# Binding a Prevotellaceae thioredoxin family protein with a helical minibinder

The surface covered by the binder combines hydrophobic side chains from strands and loops with exposed stretches of backbone that can form hydrogen bonds. It belongs to a thioredoxin family protein from Prevotellaceae, the target of an 86-residue minibinder. All structures and outcomes described here are computational predictions, untested by experiment.

Target sequence: MKIRHALALAAVTLALTSACQQGKTKSQSTTGTTQADTAQRAANNEQELRISFTMPDINGNDVSVTDEFAKHKITVVDFWASWCGPCRQEMPNLVKTYNDYKDKGLGIIGVSLDEHKEQWADAVSTMNMTWTQLSDLQGWNNSAAKMYGIQAIPFTIIVDNTGKVIAAGLRGDDLTTFIASRLGHSGTADTQR

Starting binder: SLREEVREDQVRGFKEIERKGLSKEELFEEFLKFMEEIGRKYRVSEEQIRILREQLEEAFREMPSGIGNLKFIFKNYFLQVVEENQ

The predicted pose of the binder on its target:
Amino acid sequence: MKIRHALALAAVTLALTSACQQGKTKSQSTTGTTQADTAQRAANNEQELRISFTMPDINGNDVSVTDEFAKHKITVVDFWASWCGPCRQEMPNLVKTYNDYKDKGLGIIGVSLDEHKEQWADAVSTMNMTWTQLSDLQGWNNSAAKMYGIQAIPFTIIVDNTGKVIAAGLRGDDLTTFIASRLGHSGTADTQR
Amino acid sequence: SLREEVREDQVRGFKEIERKGLSKEELFEEFLKFMEEIGRKYRVSEEQIRILREQLEEAFREMPSGIGNLKFIFKNYFLQVVEENQ
Repeated sequence: MKIRHALALAAVTLALTSACQQGKTKSQSTTGTTQADTAQRAANNEQELRISFTMPDINGNDVSVTDEFAKHKITVVDFWASWCGPCRQEMPNLVKTYNDYKDKGLGIIGVSLDEHKEQWADAVSTMNMTWTQLSDLQGWNNSAAKMYGIQAIPFTIIVDNTGKVIAAGLRGDDLTTFIASRLGHSGTADTQR
Repeated sequence: SLREEVREDQVRGFKEIERKGLSKEELFEEFLKFMEEIGRKYRVSEEQIRILREQLEEAFREMPSGIGNLKFIFKNYFLQVVEENQ
């Protein structure tokens, strides 16, 4: 039985093309005014801002954030620390928002700028932060914070399921309102206003 | 490293611009001018600057407002272009 040298332009090309299938141009007009503009925008979108890193969780297991992003429609990457007063003041709202939207496609990843695991873990437990929690315990030298130029906390980055950045720097009600606009409002009541 | 040099230039330049107390639209234009200036230092071509400007304008329109968001998109879109030129 001879082994044929198959011209295996195989699954590798499919994997690359599936990563580009974020529905950017598919639902738009098929006969758009400028096909050249569409191709140019597609090439420019290969330079879209994306979040990608690996960091240990509370148990010391390495977690790839891109694997976590893929599980949700949108993910909030929340830069915080247990020693951060404003972060703690915002946390009840973030917990409520998570509980309201976790079954509607919301993920959250905490990135802590703590230096001491016990303080970090205690804060996570006390404030009911039930989502993925990551830290390298390096304080302001946290590798993700340095990578993305995070110089003040709290700071949030919101990504789609591919890790494409869709919002940054939202806090409080602005954060919740954005999430609601992307995932649908909690509740279906038509409140005449 | 190259990333660290870019970050240091960005930190200094953005702090200078932020102190001016400008409107969001004026800050956008000042950050654009600054990005174009340091683009020459990091071998960002005129074509890349033009494309990057369009991306930043689109992001500015589509993303929620705020100076934190504005700084974030400028810092990271520019760094991405610089690193891709390596």

At the outset, F72 on the binder's fourth helix sits among target L49, I150, F155, I157, V165 and A168, while binder loop residues M63 and P64 cover a neighbouring patch around target A167. Each mutant is made from, and compared with, the best design so far, called the reference.

## The first helix, the loop and the fourth helix

With R7->K and G68->A together, predicted affinity for the target falls sharply. In the reference, R7 on the first helix hydrogen-bonds to the backbone of target M147, and G68 on the fourth grazes target F155. The mutant cannot be placed reliably on the target. Lysine's shorter reach or alanine's added methyl group could be responsible, but their effects cannot be separated.

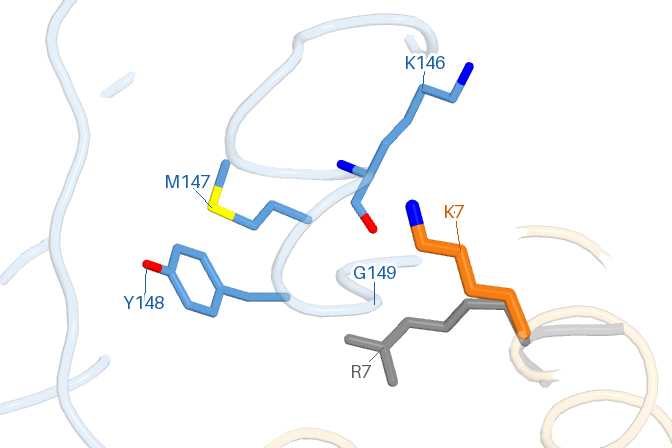
R7->K, laid onto the earlier pose near target K146 to G149, with the old side chain gray, the new one orange and target residues blue. Only one of the repeated predictions is pictured each time, with dashes for its possible hydrogen bonds; a bond that most other predictions lack is treated as absent in the text.

Relative to the reference, M63->L greatly weakens the modelled association. Methionine in the binder's loop lies against target I166 and A167, whereas leucine keeps only I166. The binder also moves, and its Q80 loses a hydrogen bond to the backbone of target Q47. The shorter, branched side chain probably cannot span the strand as methionine does.

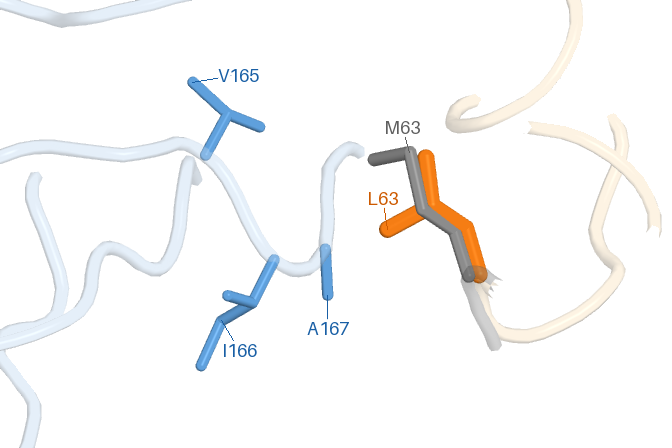
M63->L beside target V165, I166 and A167, with the old binder laid onto the new pose.

Introducing Y77->N is predicted to lower binding severely. The tyrosine, on the fourth helix, rests against target E48 and L49, and no dependable binding arrangement emerges for the mutant. A small polar amide is plausibly a poor substitute for an aromatic ring covering a leucine.

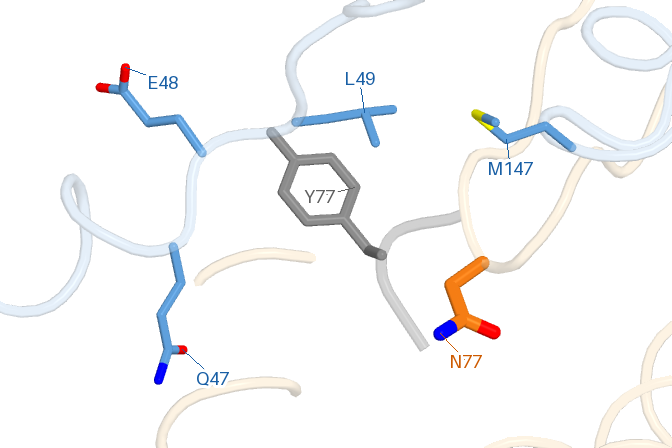
Y77->N, laid onto the earlier pose near target Q47, E48, L49 and M147.

Our model estimates that R7->L combined with M63->L greatly diminishes binding. L7 gives up the hydrogen bond to target M147, which binder R3 takes over, and only brushes target K146. L63 contacts target A167 but not I166. As the binder shifts, its P64 leaves target A167 and its Q80 loses the bond to target Q47. Because M63->L is already damaging alone, this says little about leucine at position 7.

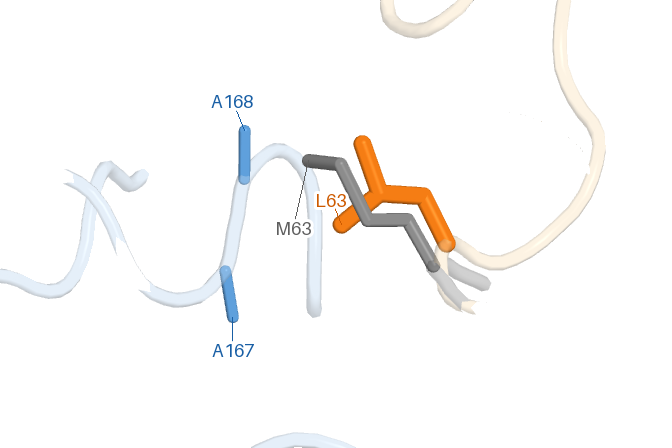
M63->L in the double mutant, near target A167 and A168, with the old binder laid onto the new pose.

## The edge around target Q47

Assuming the binder acquires E84->R, the complex is expected to be more stable. Glutamate, near the end of the fourth helix, hardly reaches target Q47, while arginine lies against it. Greater length may help, as may a positive charge near the acidic target residue E46. This mutant becomes the reference.

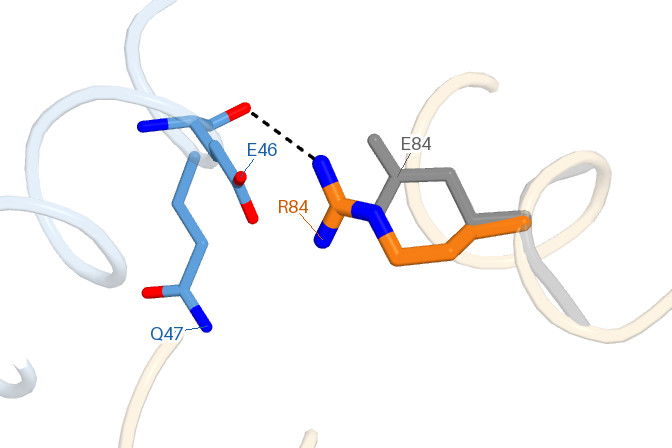
E84->R beside target E46 and Q47, with the old binder laid onto the new pose.

In the event of Q55->F, computed affinity drops steeply. In the current reference, Q55 on the third helix contacts target Q47 and hydrogen-bonds to its backbone, whereas phenylalanine finds no lasting partner. The binder moves, bringing Y77 to target Q47 and R84 against target E46, but breaking the bond from R7 to target M147. This edge appears to need a polar group that the ring cannot supply.

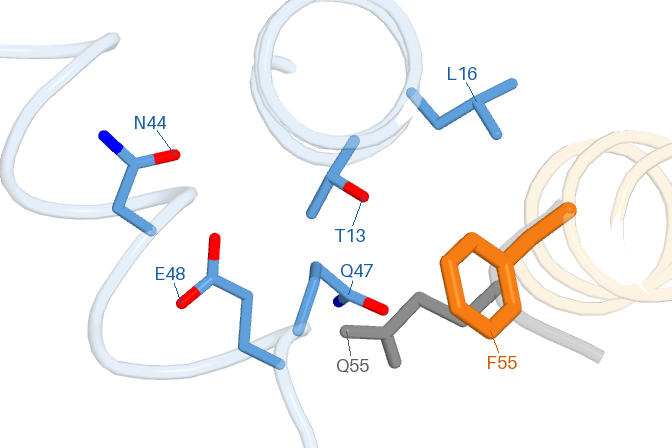
Q55->F with target T13, L16, N44, Q47 and E48.

## The strand at target I166 and A167

Against the reference that now carries R84, M63->L again weakens the predicted association, though less drastically. Leucine retains target I166 and loses A167, with no accompanying change elsewhere. This supports the inference that methionine's reach along the strand matters in itself.

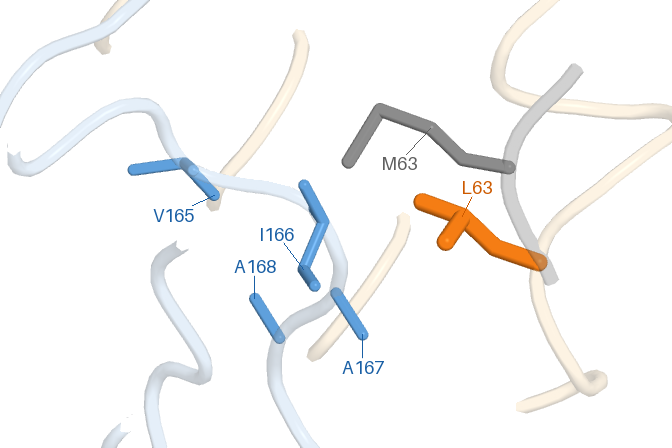
M63->L beside target V165 to A168.

Introducing M63->Y is expected to lower binding. Tyrosine leaves target I166 and A167 for L170 and F178, the binder shifts, and its P64 loses contact with target A167, L170 and F178. The larger ring seems to displace the neighbouring proline from a patch that was already covered, and M63 is retained.

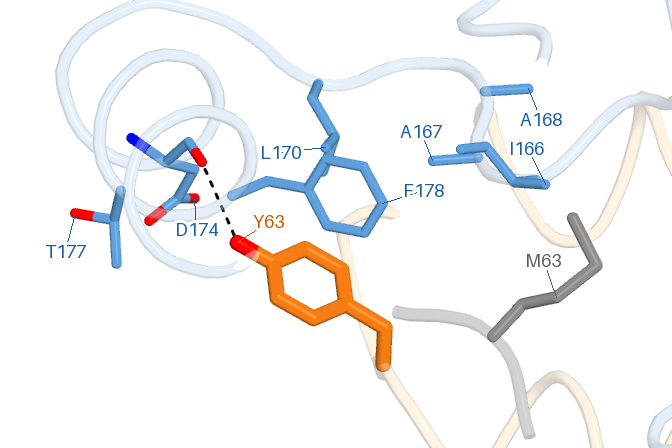
M63->Y with target residues including I166, A167, L170 and F178.

## Around target G149 and G169

Our model estimates that R7->F leaves binding about the same. Arginine bonds to the backbone of target M147 and contacts G149, while phenylalanine lies against target Y148 and G149. Binder R3 picks up the bond to M147, and binder E4 meets target K146. These gains may offset the loss, but the reference keeps R7.

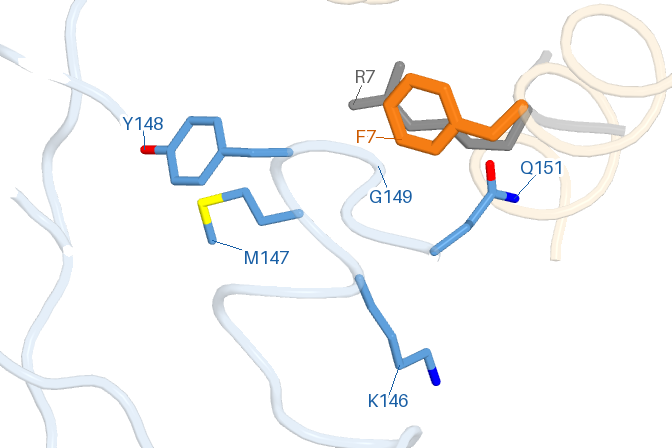
R7->F with target K146 to G149 and Q151.

If the binder acquires N69->G, the modelled complex is more stable. Asparagine, early in the fourth helix, hydrogen-bonds to the backbone of target A168, whereas glycine only skims target F155, A168 and G169. The binder resettles, its R3 bonding to target M147 and its P64 leaving target A167. The contacts do not readily explain the gain, although removing the side chain may allow a better seating. G69 is carried forward.

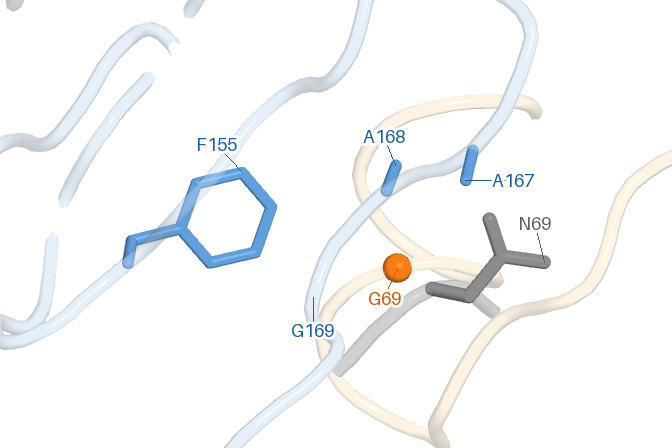
N69->G with target F155, A167, A168 and G169.

With K75->Y, predicted affinity increases. Lysine, on the fourth helix, hydrogen-bonds to target Q151 and the backbone of G149. Tyrosine touches both only lightly, but binder V11 now rests against Q151. The benefit may therefore be indirect, with Q151 freed to meet the first helix. Y75 joins the reference.

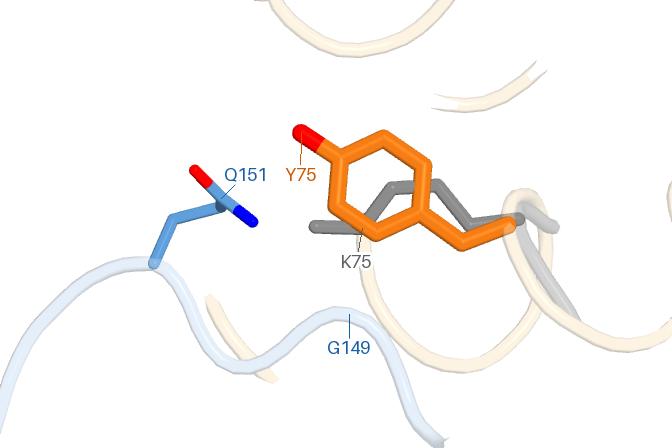
K75->Y beside target G149 and Q151.

## The binder loop beside target A168

Relative to the reference, S65->A makes little difference to the computed association. Serine and alanine both make only glancing contact with target A168 and L170, which suggests that the hydroxyl contributes little. The reference keeps S65.

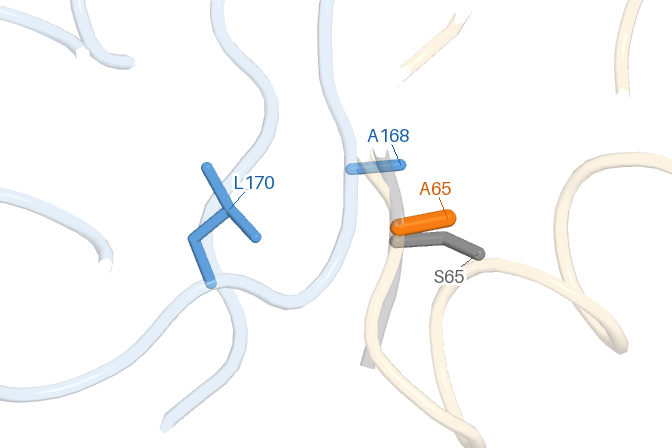
S65->A beside target A168 and L170.

Introducing G66->N together with R84->A is predicted to raise binding. N66 preserves the loop's backbone-to-backbone hydrogen bond with target A168, and also lies against target G169 and bonds to its backbone. A84 gives up the salt bridge that R84 makes with target E46 in the reference. Meanwhile, binder I51 meets target N44, and binder Q55 bonds to that residue's backbone. An amide suits the exposed backbone at G169, but neither mutation is tested alone, so the gain belongs to the pair. Both are kept.

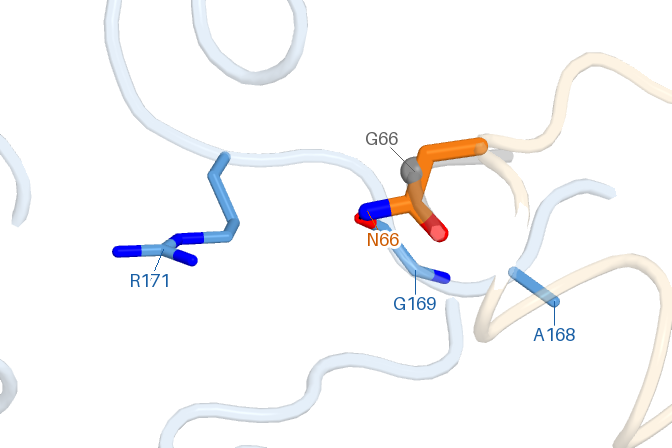
G66->N with target A168, G169 and R171.

Our model estimates that S65->L diminishes binding greatly. Leucine loses even serine's light contact with target A168 and L170, and the binder moves. Its R7 bonds to target Q151 and its Y75 meets target Y148, but R3, R7 and V11 lose their respective contacts with target M147, G149 and Q151. Since alanine is tolerated here, the likely difficulty is fitting a bulky side chain into the loop.

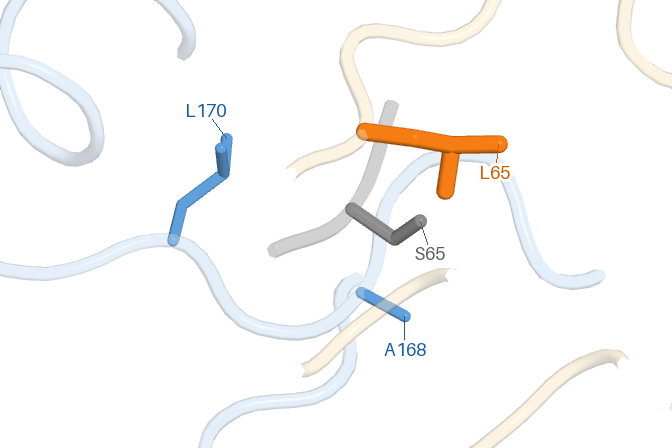
S65->L beside target A168 and L170.

## The third and fourth helices

Assuming the binder acquires E47->D and Y75->N, the complex is expected to be less stable. Binder E47, on the third helix, has no persistent target contact, while aspartate comes near the like-charged target D37. Y75 lies against target G149 in this reference, and asparagine loses that contact. The binder shifts, bringing I51 to target D37 and F60 to target V165 and I166, as the first helix loses contacts with target M147, G149 and Q151. Charge repulsion, loss of the ring or both could be responsible.

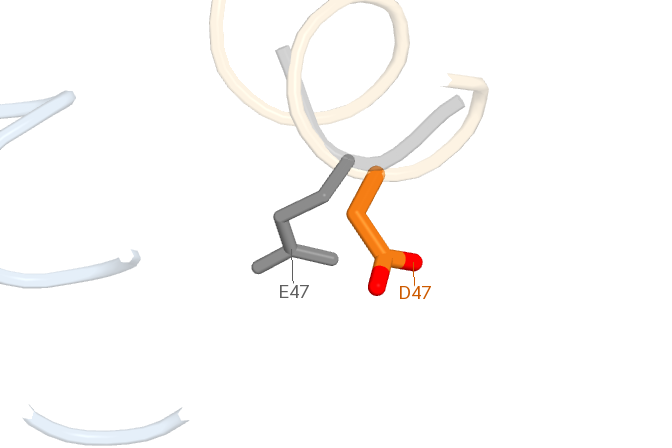
E47->D, with the old binder laid onto the new pose and no target residue near enough to be drawn.

In the event of L52->A, predicted affinity decreases sharply. Neither side chain at this third-helix position keeps in contact with the target. Yet the binder moves, its I51 and Q55 lose their hold on target N44, and its N66 loses the backbone bond to target A168. Leucine may support the binder's own fold and so position the residues that do meet the target.

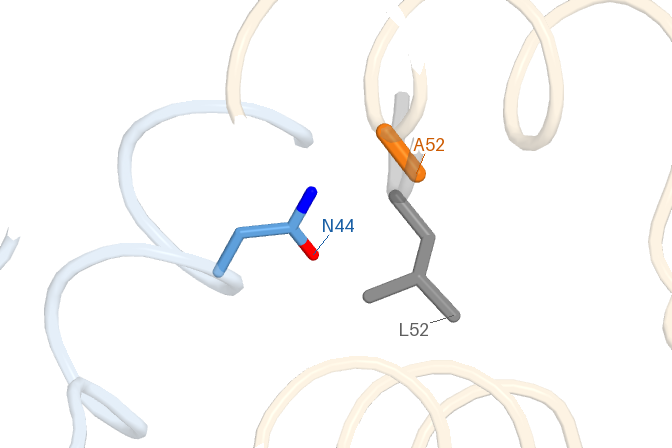
L52->A with target N44.

## The interface as a whole

The best design overall is: SLREEVREDQVRGFKEIERKGLSKEELFEEFLKFMEEIGRKYRVSEEQIRILREQLEEAFREMPSNIGGLKFIFYNYFLQVVEANQ

It differs from the start by G66->N, N69->G, K75->Y and E84->A, the last by way of arginine. Its predicted binding is far better than that of the starting design, and its interface is modelled with confidence.

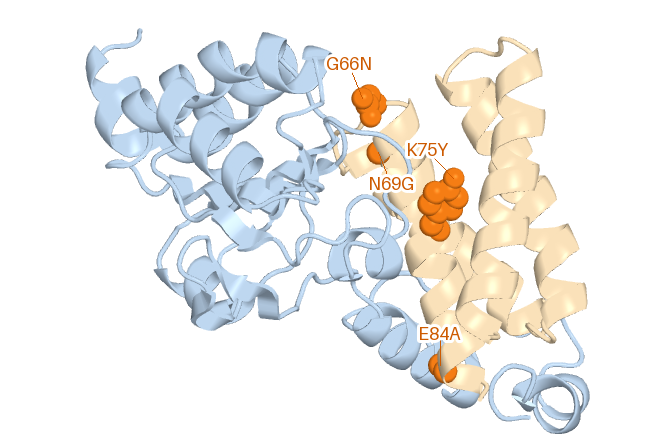
The final complex, with the target pale blue, the binder pale orange and side chains that differ from the start as orange spheres.

The predictions favor a hydrophobic centre surrounded by hydrogen bonds to the target's backbone. Binder F72 fills that centre, P64 covers target A167, L170 and F178, and N76 and Q80 bond to target Y148 and Q47, although none of these binder positions is tested by mutation. Among those tested, the preferences are a flexible methionine at 63, tyrosines at 75 and 77, a hydrogen-bonding glutamine at 55 and glycine at 69. Asparagine at 66 is favored in company with alanine at 84, and position 7 accepts arginine or phenylalanine.

The same predictions argue against leucine or tyrosine at 63, bulk at 65, phenylalanine at 55 and a small polar residue at 77. Less certainly, they discourage bringing an acidic group near target D37 or removing the ring at 75. They also favor keeping binder L52, which appears to support the interface without being part of it.